# Mutating a nanobody against putidaredoxin

Our target was putidaredoxin, a small bacterial iron-sulfur protein that carries electrons.

Target sequence: MSQEIILHYKSADGTIRTVDARVGDSVMDTAVQNDVDEVVAECGGSLICATCHVYLDESTAALFAEPDDMELEMLEGVAAERRENSRLSCQLIIKPELAGHTIETPERQ

Starting nanobody: EVQLVESGGGLVQTGDSLRLSCAASGSNLSNYAMAWFRQAPGKQRELVARVLRRGATSYADFAKVRFTISRDTAKQTVYLQMSSLRPEDTAVYYCAVTDKYDNYWGQGTQVTVSS

The site comprised helical and loop residues from Glu58 to Asp68 and from Gln91 to Ala99 of the target. It mixed acidic side chains with Lys95 and the nonpolar Ala62, Leu63 and Phe64. Numbering here runs sequentially along each chain, without an antibody scheme. All the structures and binding effects came from computation, and none is an experimental finding. Each variant was made from, and compared with, the working design, meaning the best one so far.

1. We begin with R50Y, in CDR2. One would expect this variant to bind far more weakly than the starting nanobody. Arg50 had lain against the target's Ala62 and hydrogen-bonded to the backbone of Ala61 and Phe64. With tyrosine, no reliable binding position emerged, perhaps because a rigid ring cannot mimic arginine's long reach and multiple hydrogen-bond donors.

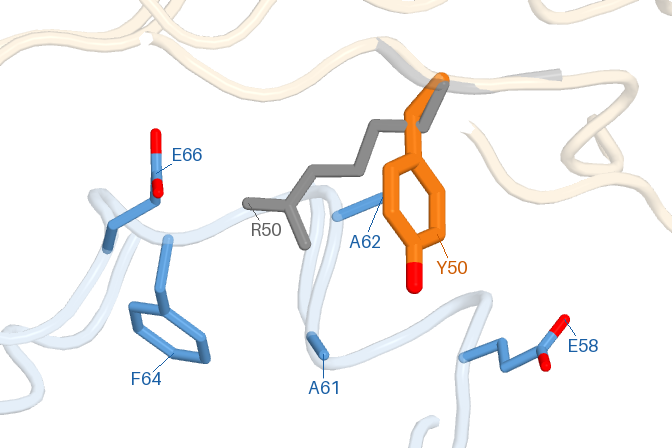
R50Y overlaid on the earlier pose near target Ala61, Ala62 and Phe64, with the old side chain gray, the new one orange and target residues blue. Here and below, any dashes link polar atoms that lie close in one sampled model; the text goes by what most predictions agree on, which may be fewer bonds.

2. Put simply, T98I in CDR3 made the nanobody stick more tightly in the predictions. Threonine had hydrogen-bonded to the backbone of the target's Ala62 while touching Leu63 and Phe64. Isoleucine gave up that bond but kept both nonpolar neighbors. A larger, greasier side chain presumably suited this patch well enough to outweigh that loss and others nearby. This became the working design.

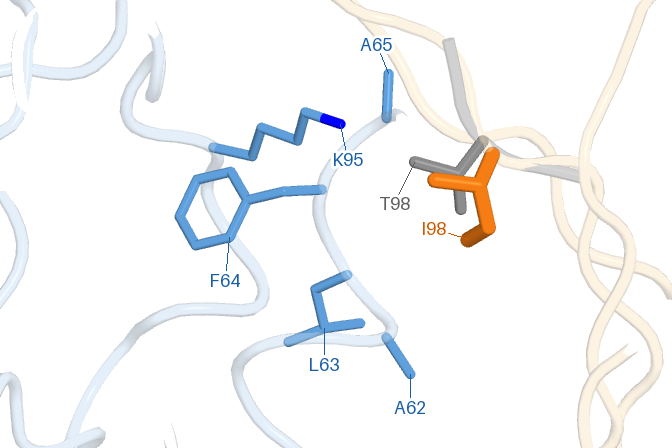
T98I beside target Ala62, Leu63 and Phe64.

3. The N103D variant, also in CDR3, was predicted to bind worse. Asparagine had hydrogen-bonded to the target's Lys95, Glu97 and Leu63 backbone. Aspartate formed a salt bridge with Lys95, but it cannot donate hydrogen bonds, and it put negative charge near Glu97. The binder's Asp99 also lost its backbone bond to Lys95. Those costs apparently dominated in this setting, and the mutation was set aside.

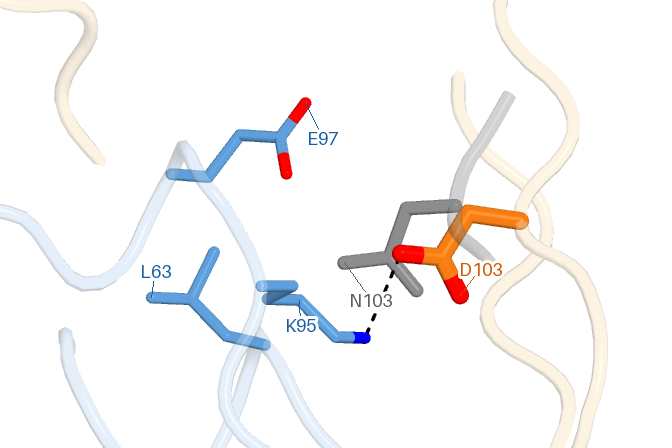
N103D with target Leu63, Lys95 and Glu97.

4. In the variant combining L29I, L52S, A56S and S58T, predicted recognition of the target was better. Positions 29 and 56 made no lasting contact before or after, and Ser52 only grazed the target's Glu66, where leucine had rested. Thr58, with its extra methyl group, gained contact with the target's Glu58 and Ala62. In the binder's framework, Leu47 lost contacts, while Phe37 and Arg45 reached the target's Glu97, the arginine through a salt bridge. No single mutation could be credited, and all four entered the working design.

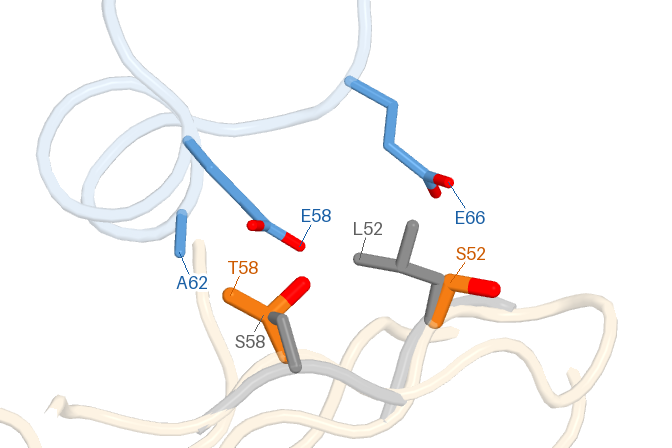
S58T and L52S near target Glu58, Ala62 and Glu66, with the old binder overlaid on the new pose.

5. Next came R50A, T57Y, I98V and K100Q, which one would expect to weaken binding greatly. The complex could not be placed with confidence. Alanine removed the side chain that had bonded to the target's Ala62 and Phe64 backbone, a plausible cause. However, the variant also shortened Ile98 beside the target's Phe64, replaced the lysine bonded to Gln91, and added bulk near Glu58.

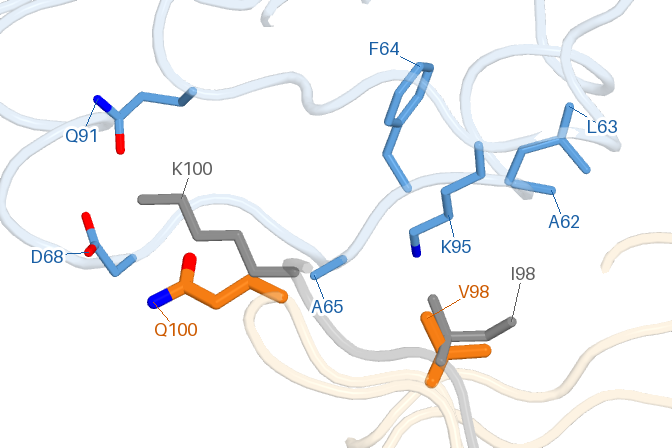
K100Q and I98V overlaid on the earlier pose, near target Phe64, Asp68 and Gln91.

6. R50I, R53Y and K100Y together made the modelled nanobody stick much less tightly. Its position was again uncertain. Gone were Arg50 with its backbone bonds, Arg53 with its salt bridge to the target's Glu66, and Lys100 with its bond to Gln91. Removing three positive charges probably suited this acidic surface poorly.

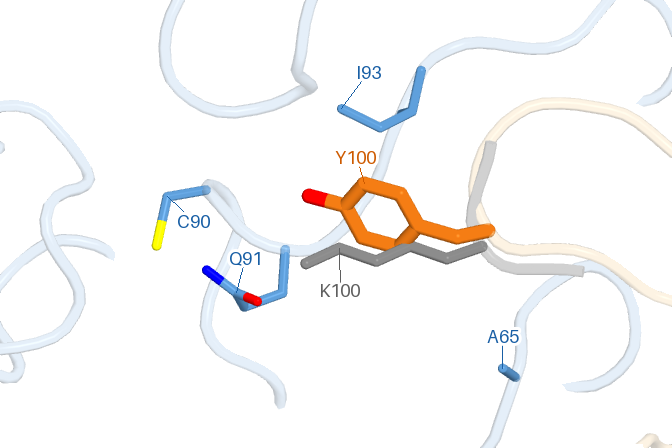
K100Y near target Ala65, Gln91 and Ile93.

7. The variant carrying R50H, S52A, T58V and N103S was predicted to bind far worse. No dependable complex was available to inspect. Histidine is polar, but it may have been too short to reach the target backbone as Arg50 had. Changing Thr58, beside the target's Glu58, or Asn103, bonded to Lys95, could also have contributed.

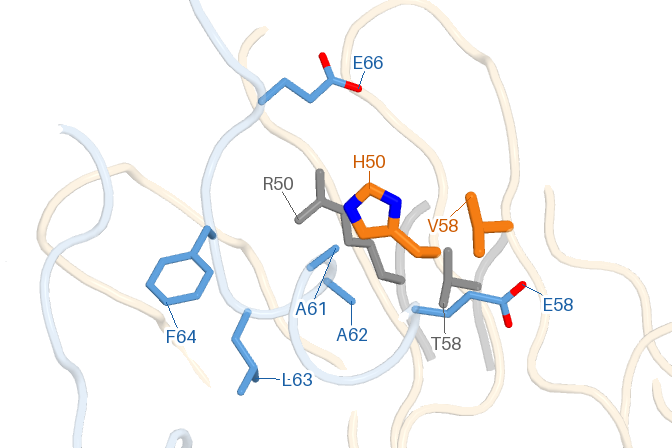
R50H and T58V near target Glu58, Ala62 and Phe64.

8. With R53N, D102E and N103D, computed recognition was better. Position 53 lost its salt bridge to the target's Glu66, and position 102 stayed out of steady contact. Asp103 replaced a hydrogen bond to the target's Lys95 with a salt bridge, though still close to Glu97, and the binder's Lys100 gained a salt bridge to Asp68. Recall that N103D alone had been unfavorable in an earlier background, so its value may depend on its surroundings, or its companions may have supplied the gain. All three were carried forward, and in this working design Arg50 also paired with the target's Glu66.

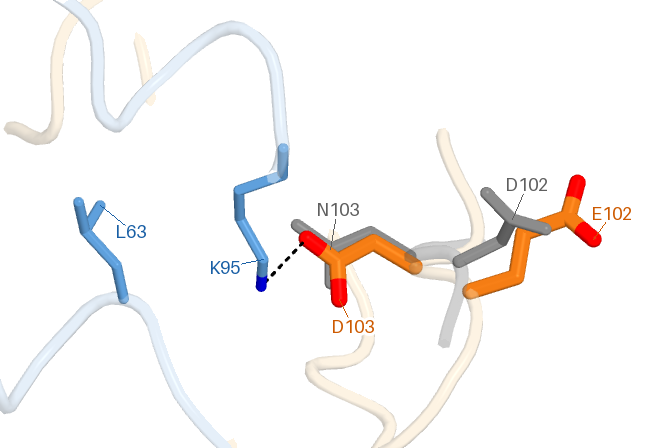
N103D and D102E with target Leu63 and Lys95.

9. One would expect the variant with S52R, T58N and K100N to bind much more weakly. Arg52 did gain a salt bridge to the target's Glu66, and Asn58 hydrogen-bonded to Glu58 while still touching Ala62. But Asn100, short and neutral, lost lysine's links to the target's Asp68 and Gln91 and merely brushed the surface. That loss was a likely cause, although it was not tested alone.

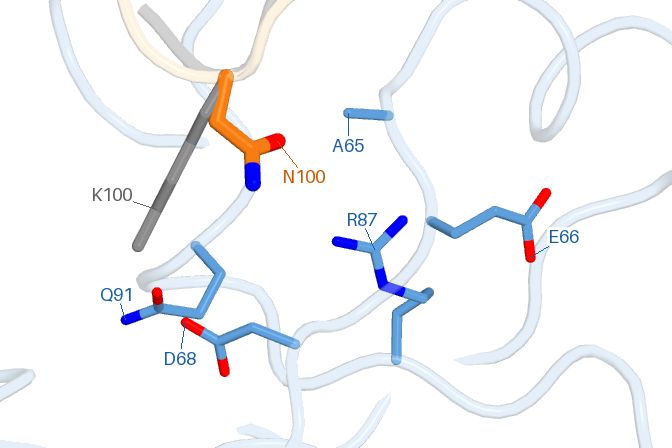
K100N near target Glu66, Asp68 and Gln91.

10. Put simply, D99V left the nanobody sticking about as before in the predictions. Aspartate and valine both made only glancing contact with the target's Ala65 and Lys95, which may explain the tolerance. Nearby, the binder's Tyr101 settled against the target's Ile93, while Lys100 lost its salt bridge to Asp68. The working design kept Asp99.

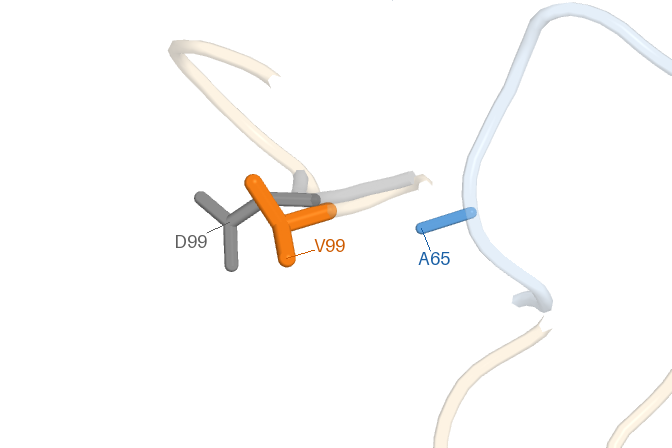
D99V beside target Ala65.

11. The variant with R50N, I98V and D103Y was computed to bind far worse. It yielded no trustworthy arrangement. The salt bridges from Arg50 to the target's Glu66 and from Asp103 to Lys95 were no longer possible, and valine offered less surface to Phe64. Any of these might have mattered.

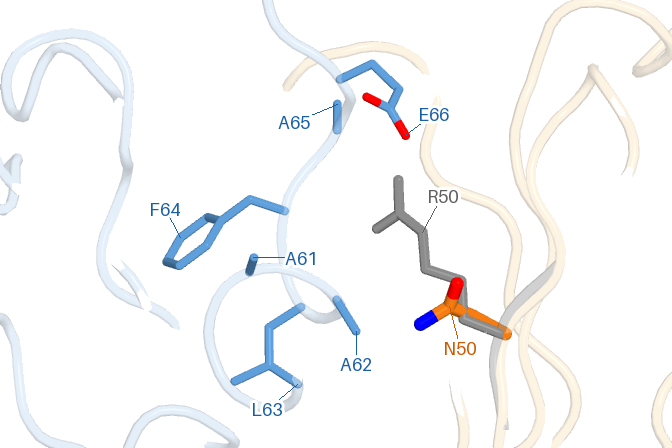
R50N overlaid on the earlier pose, near target Ala62, Phe64 and Glu66.

12. For R50T, K100A and D103V, predicted recognition was much poorer. The binding position was unresolved here too. Small neutral side chains replaced the partners of the target's Glu66, Asp68 and Lys95, plausibly dismantling much of the charge pairing at once.

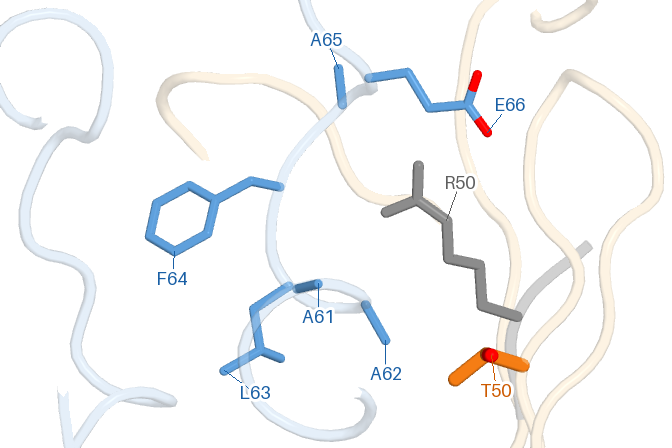
R50T near target Ala62, Phe64 and Glu66.

13. One would expect R50N, S52D, I98V and Y101T together to weaken binding greatly. This time the contacts could be seen. Asn50 still bonded to the backbone of the target's Ala62, but no longer to Phe64 or Glu66, and Asp52 brought a like charge close to Glu66. Val98 kept touching the target's Phe64, while position 101 lost its faint contact with Ile93. The framework's Gln44 also let go of the target's Ala99 backbone. Trading attraction for repulsion at Glu66 probably contributed.

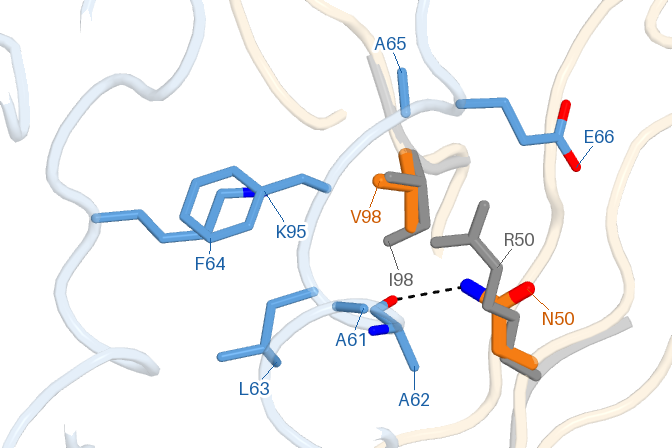
R50N and I98V near target Ala62, Phe64 and Glu66.

14. R50Y alone, now in the current working design, made the nanobody stick less tightly in the model. Tyrosine lay against the target's Ala62 but made neither the backbone hydrogen bonds nor the salt bridge to Glu66. The binder's Leu47 also came to touch Ala62. The penalty was milder than in the first variant, yet it again suggested that filling the space could not replace arginine's polar contacts.

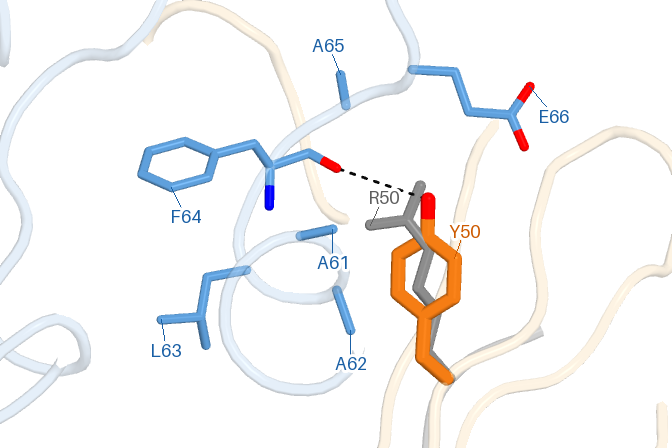
R50Y beside target Ala62, Phe64 and Glu66.

15. The variant with R50D, T58S, I98L and Y101D was predicted to bind far worse. Its placement was too uncertain to give contacts. Asp50 reversed the charge that had faced the target's Glu66, and Asp101 added more acid, so repulsion was a reasonable guess. The subtler changes beside the target's Glu58 and Phe64 could not be judged separately.

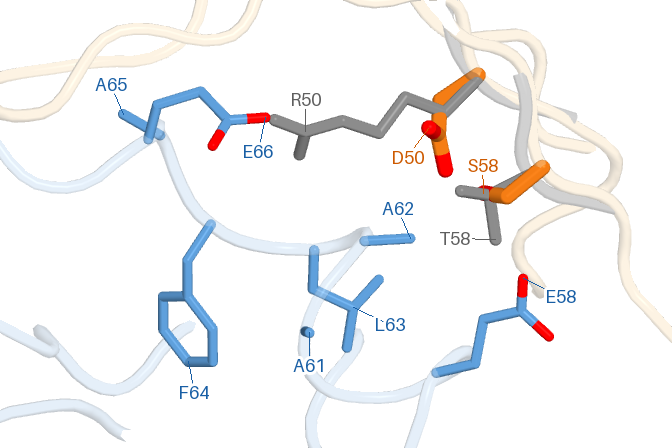
R50D and T58S overlaid on the earlier pose, near target Glu58, Ala62 and Glu66.

16. With R50M, T58H, I98L and D103Y, modelled recognition was much poorer. No convincing complex emerged. Methionine is long and flexible like arginine but lacks its charge and hydrogen-bond donors, so length alone may not suffice. Losing Asp103's salt bridge to the target's Lys95, or reshaping positions 58 and 98, could also have played a part.

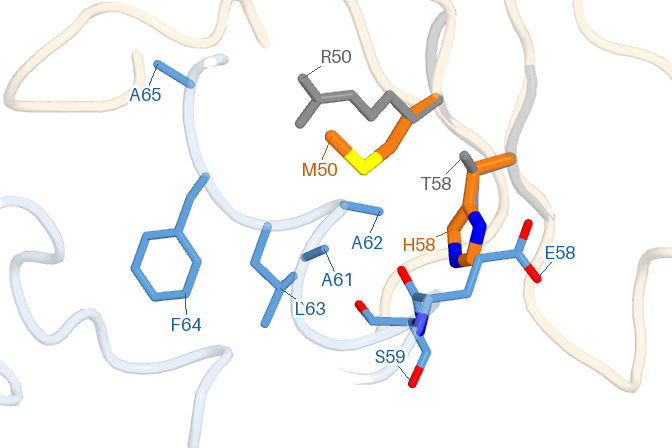
R50M and T58H overlaid on the earlier pose, near target Glu58, Ala62 and Phe64.

The best design overall was therefore variant 8, carrying L29I, L52S, R53N, A56S, S58T, T98I, D102E and N103D. It was predicted to bind far better than the starting nanobody, with a confidently modelled interface.

Final sequence: EVQLVESGGGLVQTGDSLRLSCAASGSNISNYAMAWFRQAPGKQRELVARVSNRGSTTYADFAKVRFTISRDTAKQTVYLQMSSLRPEDTAVYYCAVIDKYEDYWGQGTQVTVSS

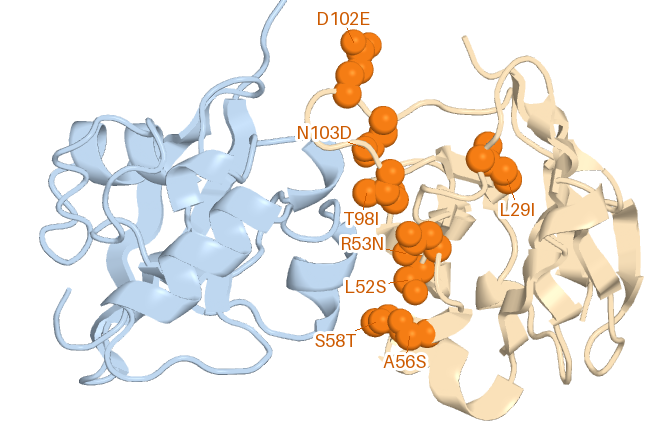
The final complex, with the target pale blue, the binder pale orange and side chains that differ from the start as orange spheres.

So what did this target want from a binder? Above all, the predictions favored arginine at position 50, bonding to the target's Ala62 and Phe64 backbone and pairing with Glu66. Every variant that replaced it fared worse, although only tyrosine was tested alone. They also favored nonpolar isoleucine over threonine at position 98, against the target's Phe64.

On less direct evidence, they favored Lys100 reaching the target's Asp68 and Gln91, and Thr58 beside Glu58 and Ala62. Position 103 offered a polar partner to the target's Lys95, with aspartate an ambiguous choice so near Glu97. The framework completed the interface: Phe37, Arg45 and Trp105 gathered around the target's Glu97, and Gln44 held the backbone of Ala99. Position 99 tolerated valine, and the salt bridge from position 53 appeared dispensable.

The predictions argued against giving up Arg50, stripping several charged partners at once, or placing acids near the target's Glu66. A new salt bridge did not by itself ensure better predicted binding, so each one had to be weighed against the contacts lost with it.